# Reading the interface between a minibinder and a GntR regulator

The starting design is a 79-residue minibinder that rests its second and third helices against a GntR family transcriptional regulator from Actinomycetes.

Target sequence: NTEGWVDLRPAQGAFVHEPTDEEADQLLTVRTLLEAEAARLAAANAGSAGVAVLEELCALGESAVAADDVDAAVALNARLHATVMELAGNAVLAELAGQVDRRVRWYYTPIARQRGQQSWIEHRELIAAIADRDEQRATELMREHTEHTRTSYHARRRS

Starting binder: SPPLSDEEEEATARIFQEILSTMTKDEMYELQGKIKEATIEAREAGAPERVVEIGEAVWNILVDVIDDILIERAARRRQ

Structure prediction before any mutation:
């Protein structure tokens, strides 16, 4: 029981219509903070077995992009981020990130379909930082990686 | 309180895995869209908040199951 936690259920408009630009920005900003901390902790905590899982997911994602299997690439991206969160080893962080992720997926599934080869280059760099136990680099790389999603969302809505 | 217990979520996921594993990608996405639309329509019609929350939870389980199936299919093709 998490008495005292903020109720993360969406506002009325969030259930019925696309989020406003402000709501999207706020949600994706929180996602960036949670994912960046997960990357830091994964770099601190993950062992060779955890890194191997990330490397396999990355290889599958690269293969999916090469085969132009956009939908598999999106699914693999989600699995890779969930694995980074698992390797972070903080159950409270994982719970909060899960709530944010469910809202992001509800609103932003079409945006996720624009992730291409560049996203997987970023994943490869992130995994290397985690393998090197470079907490600061993993944080920066994840922040930059998730920022591309936020930027793409805003560009699509304006276009 | 959560709209679905852990047991309900697990049972729902097992059912989706069994049903969707025989579907094409387009069929899975069509189901995903219909569940989202039904949830939105229930909210607009004034359904109780818990009904809407259950719809969202079911949708999220479905998205996870679709991801699992797509990953499995991609992995088999690579092998």
């Amino acid at each position: 029981n998490t008495e005292g936690w903020v109720d993360l259920r969406p506002a009325q408009g969030a259930f019925v219509h696309e989020p406003t630009d402000e709501e999207a920005d706020q949600l994706l900003t929180v996602r960036t903070l949670l994912e960046a901390e997960a990357a830091r902790l994964a770099a601190a905590n993950a062992g060779s077995a955890g890194v191997a899982v990330l490397e396999e997911l990355c290889a599958l994602g690269e293969s999916a992009v090469a085969a132009d299997d956009v939908d598999a690439a999106v699914a693999l991206n989600a699995r890779l981020h969930a694995t980074v969160m698992e390797l972070a080893g903080n159950a409270v962080l994982a719970e909060l990130a899960g709530q944010v992720d469910r809202r992001v997926r509800w609103y932003y599934t079409p945006i996720a379909r624009q992730r291409g080869q560049q996203s997987w280059i970023e994943h490869r760099e992130l995994i290397a930082a985690i393998a090197d136990r470079d907490e600061q680099r993993a944080t920066e790389l994840m922040r930059e990686h998730t920022e591309h999603t936020r930027t793409s969302y805003h560009a699509r809505r304006r276009s | 309180s959560p709209p679905l217990s852990d047991e309900e979520e697990e049972a729902t996921a097992r059912i989706f895995q069994e049903i969707l594993s025989t579907m094409t990608k387009d069929e899975m996405y069509e189901l995903q869209g219909k569940i989202k639309e039904a949830t939105i329509e229930a909210r607009e019609a004034g359904a109780p908040e818990r009904v809407v929350e259950i719809g969202e939870a079911v949708w999220n389980i479905l998205v996870d199951v679709i991801d699992d199936i797509l990953i499995e299919r991609a992995a088999r093709r690579r092998q």

Binder residues 36, 39, 40, 56 and 59 gather around target Trp106. Further along helix 3, binder aspartates pair with target Arg105 and Arg79, and binder Ile71 lies against target Ala75, Leu76 and Arg79. All structures and binding outcomes here are computed, and none has been measured. Each mutant is compared with its parent, the best design up to that point.

## Ile71Arg and Arg78Gln

Binder Ile71 touches target Ala75, Leu76 and Arg79, while binder Arg78 pairs with target Glu56. Is this mutant predicted to lose affinity?

Result: Yes, a great deal, and the parent stays. No reliable binding arrangement emerges. Arginine probably suits a nonpolar patch beside another arginine poorly, though either swap could contribute.

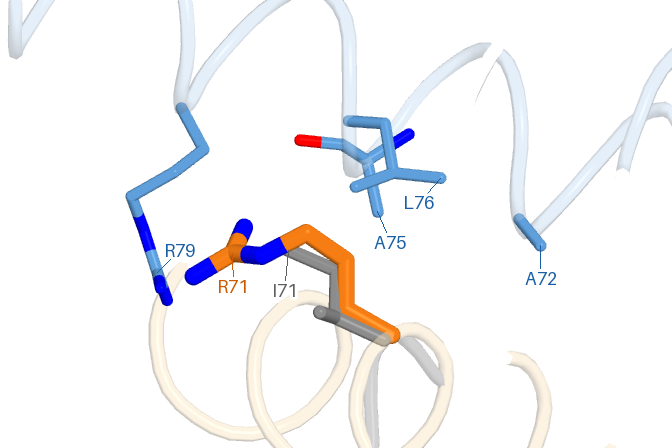
Ile71Arg is overlaid on the parent's pose, with the old side chain gray, the new one orange and target Ala72, Ala75, Leu76 and Arg79 blue. The close-ups each come from a single predicted structure, whose polar contacts are dashed; the text goes by what most predictions agree on, which may be fewer bonds.

## Glu49Leu and Leu70Asp

Binder Glu49 grazes target Arg9, and binder Leu70 rests on target Asp71. Would you expect these swaps to make the binder stick better?

Result: No, predicted binding worsens, and both are dropped. Neither new residue keeps a steady contact. The binder shifts, its Lys25 and Tyr29 losing their packing against target Asp71, plausibly because the new aspartate repels that acid.

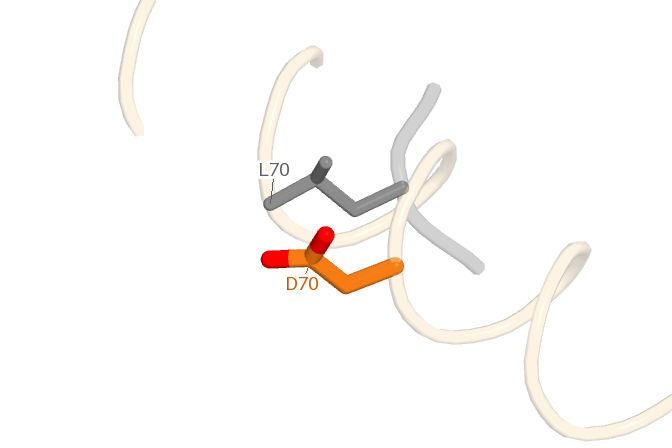
Leu70Asp is shown with the parent overlaid on the mutant's pose and no target residue near enough to draw.

## Thr39Val and Glu56Gln

Binder Thr39 and Glu56 both lean on target Trp106. Which direction does predicted affinity move with these swaps?

Result: Upward, and this mutant becomes the parent. In a shifted pose, both residues still touch target Trp106, and Gln56 also reaches target Phe15 and Val16. Binder Asn60 gains a hydrogen bond to target Arg105. Removing a hydroxyl and a charge likely suits this aromatic surface, although the credit cannot be divided.

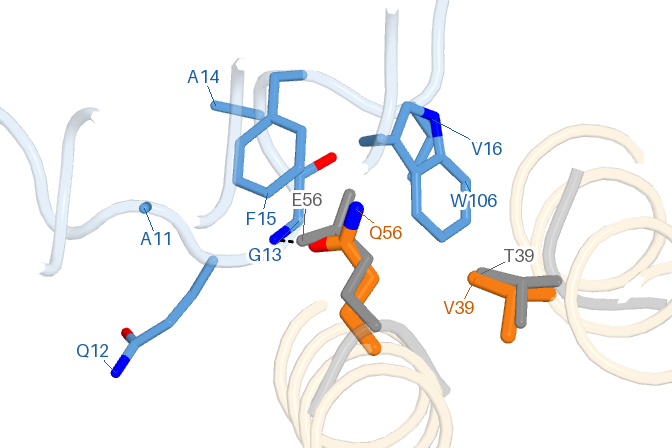
Glu56Gln and Thr39Val appear with target Phe15, Val16 and Trp106.

## Val39Ala and Gln56Asn

Binder Val39 and Gln56 share target Trp106, with Gln56 also meeting target Phe15 and Val16. Can shortening both be regarded as beneficial?

Result: No, it is predicted to be detrimental, so the parent stands. Both new residues touch target Phe15, and Asn56 hydrogen-bonds to the backbone of target Gln12. However, both let go of target Trp106, as does binder Ile40, which probably outweighs the gains.

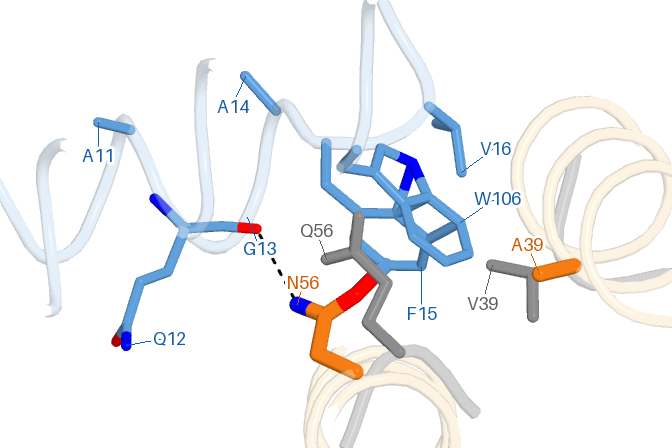
Gln56Asn and Val39Ala appear with target Gln12, Phe15, Val16 and Trp106.

## Gln56Arg and Ile71His

Binder Gln56 contacts target Phe15, Val16 and Trp106, and binder Ile71 covers the patch around target Leu76. Does this mutant lose modelled affinity?

Result: Yes, the predicted loss is large, and it is discarded. The binder cannot be placed with confidence, so contacts offer no explanation. Adding charge at one packing site and a polar ring at another may disturb both.

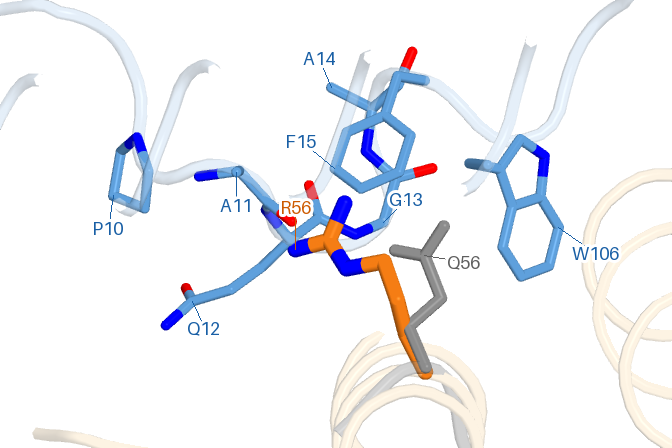
Gln56Arg is overlaid on the parent's pose beside target Gln12, Phe15 and Trp106.

## Leu70Phe and Arg77Gln

Binder Leu70 lies against target Asp71, and binder Arg77 forms a salt bridge with target Asp69. In your view, does this mutant stick better?

Result: No, computed binding is weaker, and the parent is kept. Phe70 still touches target Asp71, but the salt bridge disappears and binder Gln56 leaves target Phe15 and Val16. The missing charge pair is a likely cost.

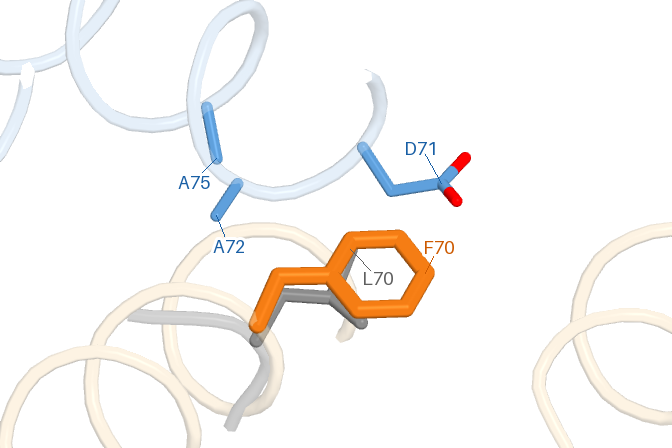
Leu70Phe is shown with target Asp71, Ala72 and Ala75.

## Lys36Tyr and Arg43Gly

Binder Lys36 lies along target Trp106 and hydrogen-bonds to its backbone, while binder Arg43 touches target Val16. Which way does modelled affinity move?

Result: Downward, so neither swap is retained. Tyr36 keeps both interactions and adds target Pro110, but binder Gly43 and Gln56 are out of contact with target Val16. Glycine, which offers no side chain and tends to loosen helices, may be responsible in part.

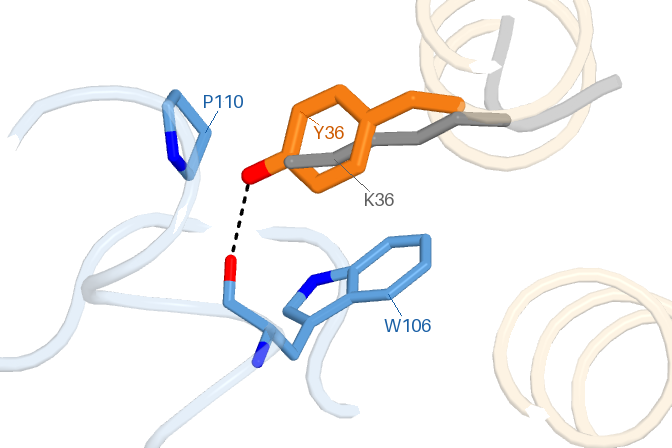
Lys36Tyr is shown with target Trp106 and Pro110.

## Lys25Arg and Leu70Ile

Binder Lys25 and Leu70 both touch target Asp71, the lysine through a salt bridge as well. Can these swaps be considered beneficial for engaging the target?

Result: No, they are predicted to be inconsequential, and the parent remains. Arg25 pairs with target Asp69 and Asp71, and Ile70 moves onto target Ala72 and Ala75. Losses elsewhere, including binder Ile40 against target Trp106, may cancel these gains.

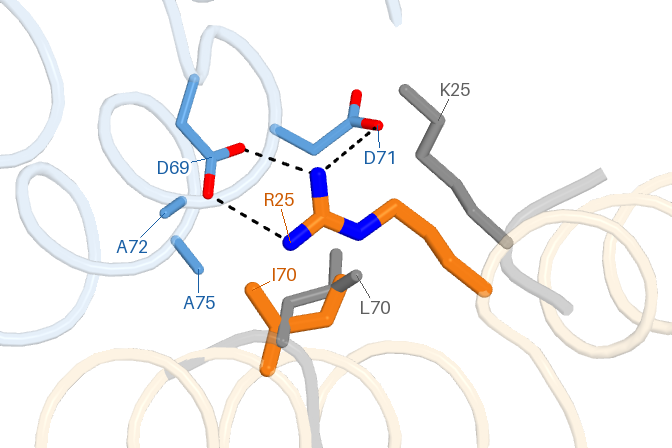
Lys25Arg and Leu70Ile appear with target Asp69, Asp71, Ala72 and Ala75.

## Asn60Tyr and Arg77Tyr

Binder Asn60 touches target Arg102 and hydrogen-bonds to target Arg105, and binder Arg77 pairs with target Asp69. Is this mutant expected to lose affinity?

Result: Yes, predicted affinity falls, and it is set aside. Tyr60 meets target Arg102 and Trp106 without the hydrogen bond, and Tyr77 finds no stable partner. A salt bridge gained between binder Asp67 and target Arg105 apparently cannot cover both polar losses.

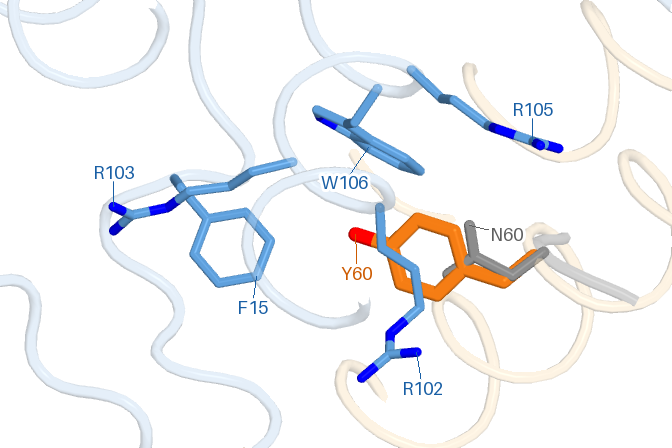
Asn60Tyr is shown with target Arg102, Arg105 and Trp106.

## Val39Trp and Arg77Met

Binder Val39 sits on target Trp106, and binder Arg77 bridges to target Asp69. Would you expect a better grip from these swaps?

Result: No, modelled binding is much worse, and the parent stays. Trp39 reaches target Val16 and Trp106, but binder Gln56 loses target Phe15 and Val16, and binder Asn60 loses its hydrogen bond. The large ring may crowd its neighbours, while methionine cannot replace the salt bridge.

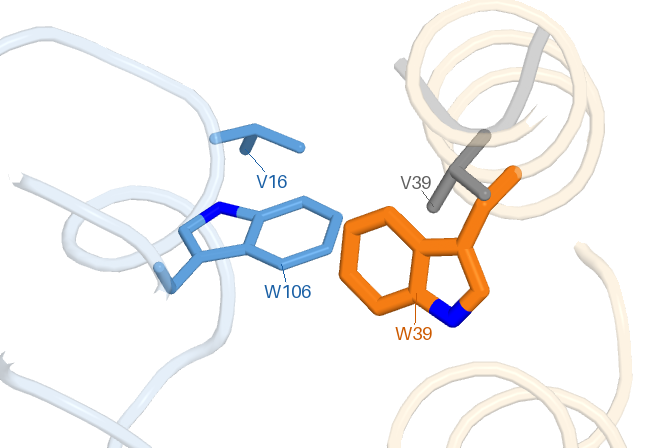
Val39Trp is shown with target Val16 and Trp106.

## Tyr29His and Glu53Leu

Binder Tyr29 touches and hydrogen-bonds to target Asp71, and binder Glu53 contacts target Gln12. In which direction does computed affinity go?

Result: It stays about where it is, and the parent is kept. His29 touches target Asp71 without the hydrogen bond, and Leu53 makes no lasting contact. Neither lost interaction seems to carry much weight.

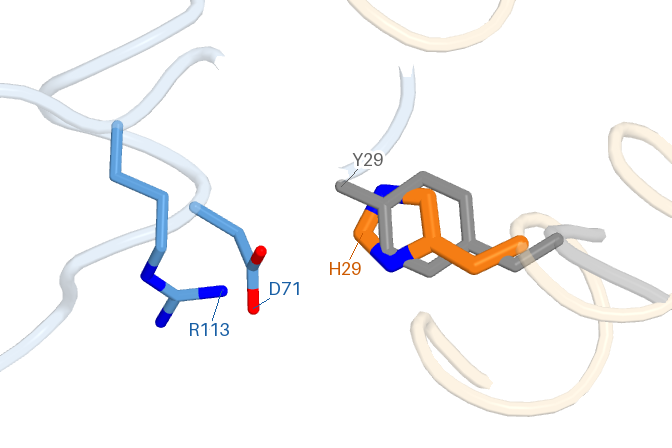
Tyr29His is shown with target Asp71 and Arg113.

## Asp68Gln and Leu70Lys

Binder Asp68 pairs with target Arg79, and binder Leu70 rests on target Asp71. Can this pair of swaps be called beneficial?

Result: No, it is predicted to be highly detrimental and is dropped. Lys70 touches target Asp71 and Ala75 without forming a salt bridge, Gln68 loses target Arg79, and binder Ile40 leaves target Trp106. Removing an acid and adding a base probably clashes with this arginine-rich surface.

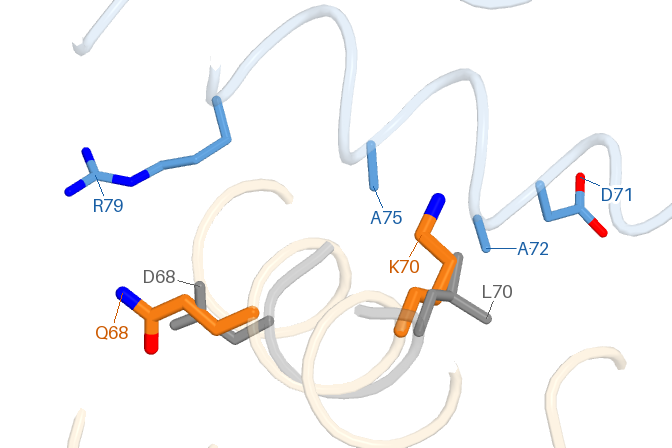
Leu70Lys and Asp68Gln appear with target Asp71, Ala72, Ala75 and Arg79.

## Tyr29Phe and Arg43Tyr

Binder Tyr29 rests on target Asp71 and hydrogen-bonds to it, while binder Arg43 contacts target Val16. Does the mutant lose predicted affinity?

Result: No, it is predicted to gain affinity and becomes the parent. Both rings keep those packing partners, though the hydrogen bond goes and binder Gln56 leaves target Val16. Binder Leu70 gains target Ala75, and the binder's own Ala75 meets target Leu60. An uncharged ring may suit the target valine better than arginine does, but neither swap is tested alone.

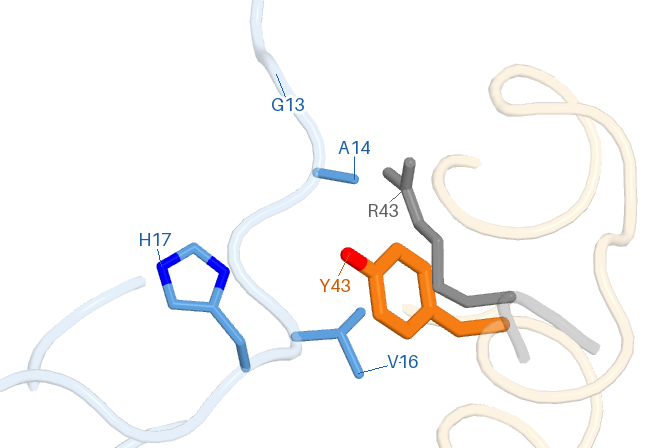
Arg43Tyr is shown with target Gly13, Ala14, Val16 and His17.

## Lys36Tyr and Asp64Glu

Binder Lys36 lies on target Trp106 and now hydrogen-bonds to the target backbone at Trp106 and Thr109. Binder Asp64 pairs with target Arg105. Do you think these swaps make the binder stick better?

Result: No, predicted binding weakens, and the parent stands. Tyr36 touches target Trp106 and Pro110 without either bond. Glu64 loses target Arg105, although binder Asp67 picks it up. Both original side chains may provide a geometry their replacements cannot match.

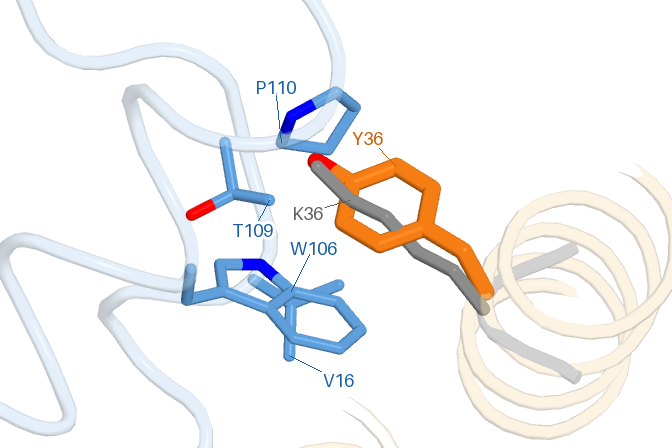
Lys36Tyr appears with target Val16, Trp106, Thr109 and Pro110.

## Asp68Glu and Ile71Leu

Binder Asp68 bridges to target Arg79, and binder Ile71 covers target Ala75, Leu76 and Arg79. Where does predicted affinity move?

Result: Sharply downward, and neither swap is kept. Glu68 loses the salt bridge despite keeping its charge, and binder Leu71 and Leu70 both miss target Ala75. Length and branching appear to matter here as well as chemical class.

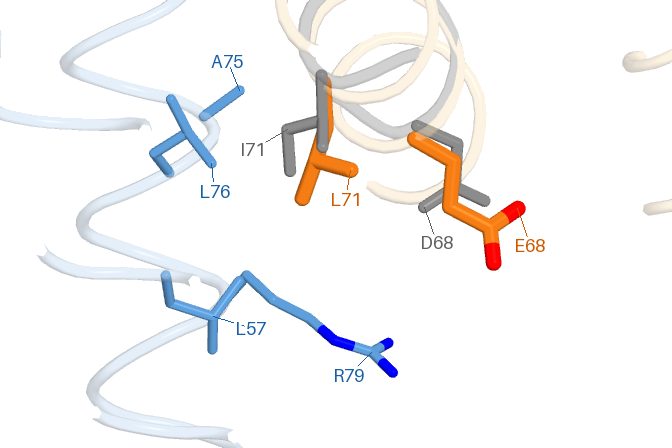
Ile71Leu and Asp68Glu appear with target Leu57, Ala75, Leu76 and Arg79.

## Phe29Leu and Arg78Glu

Binder Phe29 touches target Asp71, and binder Arg78 now lies on target Leu60. Can these swaps be regarded as helpful for engagement?

Result: No, they make little computed difference, and the parent remains. Leu29 only brushes target Asp71, while Glu78 keeps target Leu60 and hydrogen-bonds to target Ser63. Both positions may be tolerant, or their effects may offset each other.

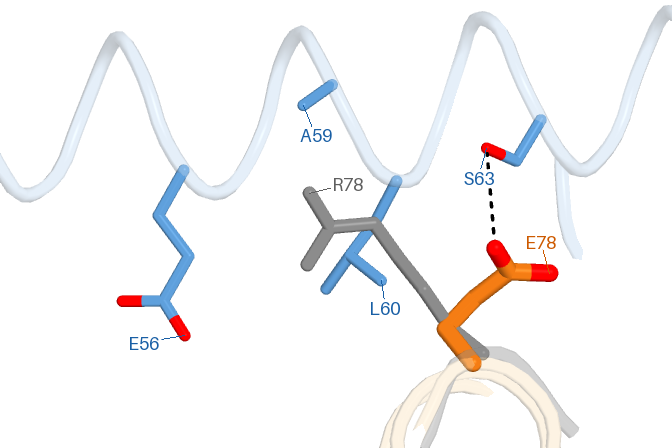
Arg78Glu is shown with target Glu56, Ala59, Leu60 and Ser63.

## Lys36Glu and Glu49Leu

Binder Lys36 rests on target Trp106 and bonds to the target backbone there and at Thr109. Binder Glu49 skims target Gly13. Does this mutant lose modelled affinity?

Result: Yes, predicted affinity is lost, and the parent is retained. Glu36 still touches target Trp106 but makes neither backbone bond, Leu49 has no steady partner, and binder Trp59 leaves target Thr109. A likely reason is that a carboxylate cannot donate hydrogen bonds as lysine does.

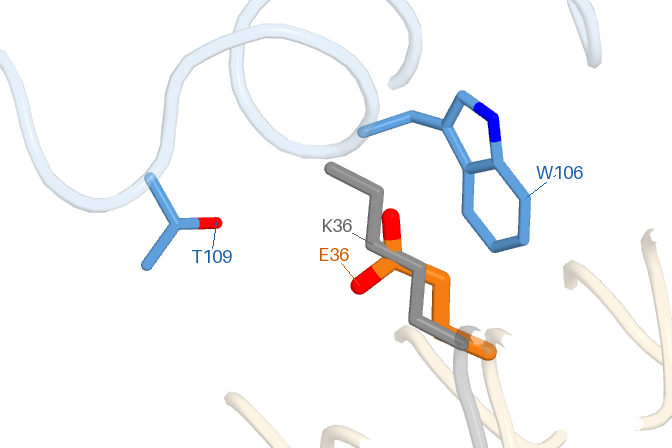
Lys36Glu is shown with target Trp106 and Thr109.

## What this target wants from a binder

The best design carries Thr39Val, Glu56Gln, Tyr29Phe and Arg43Tyr. It is predicted to bind far better than the starting design, with a confidently modelled interface.

Final binder: SPPLSDEEEEATARIFQEILSTMTKDEMFELQGKIKEAVIEAYEAGAPERVVEIGQAVWNILVDVIDDILIERAARRRQ

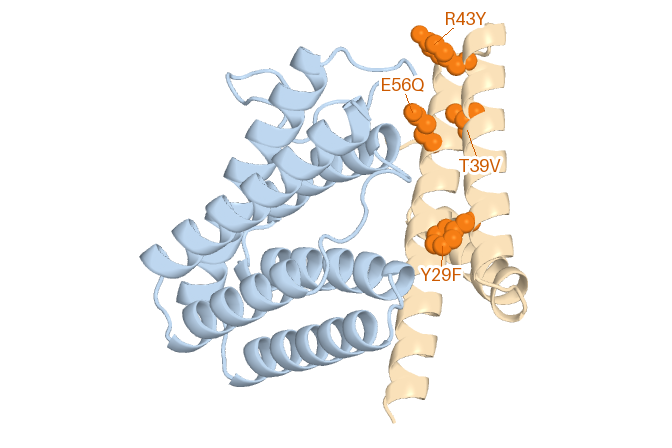
The final complex shows the target in pale blue, the binder in pale orange and the side chains that differ from the start as orange spheres.

Because every mutant carries two swaps, preferences at single positions are inferences. Around target Trp106 and Val16, the predictions favor uncharged packing: a compact valine at binder position 39, glutamine at 56 and tyrosine at 43, alongside binder Ile40 and Trp59. They also favor binder Lys36 for bonding to the target backbone, and binder Asn60 and Asp64 for holding target Arg105.

At the other end, the predictions favor binder Ile71 on the patch around target Ala75, with leucine or isoleucine at binder position 70. Salt bridges flank this patch, from binder Asp68 to target Arg79 and from binder Arg77 to target Asp69. Binder positions 25, 29, 53 and 78 look more forgiving.

The predictions argue against a tiny or very bulky residue at binder position 39, glycine at 43, charge at 70 and loss of the arginine at 77. They also discourage replacing binder Asp68 and Ile71, even with their closest chemical relatives.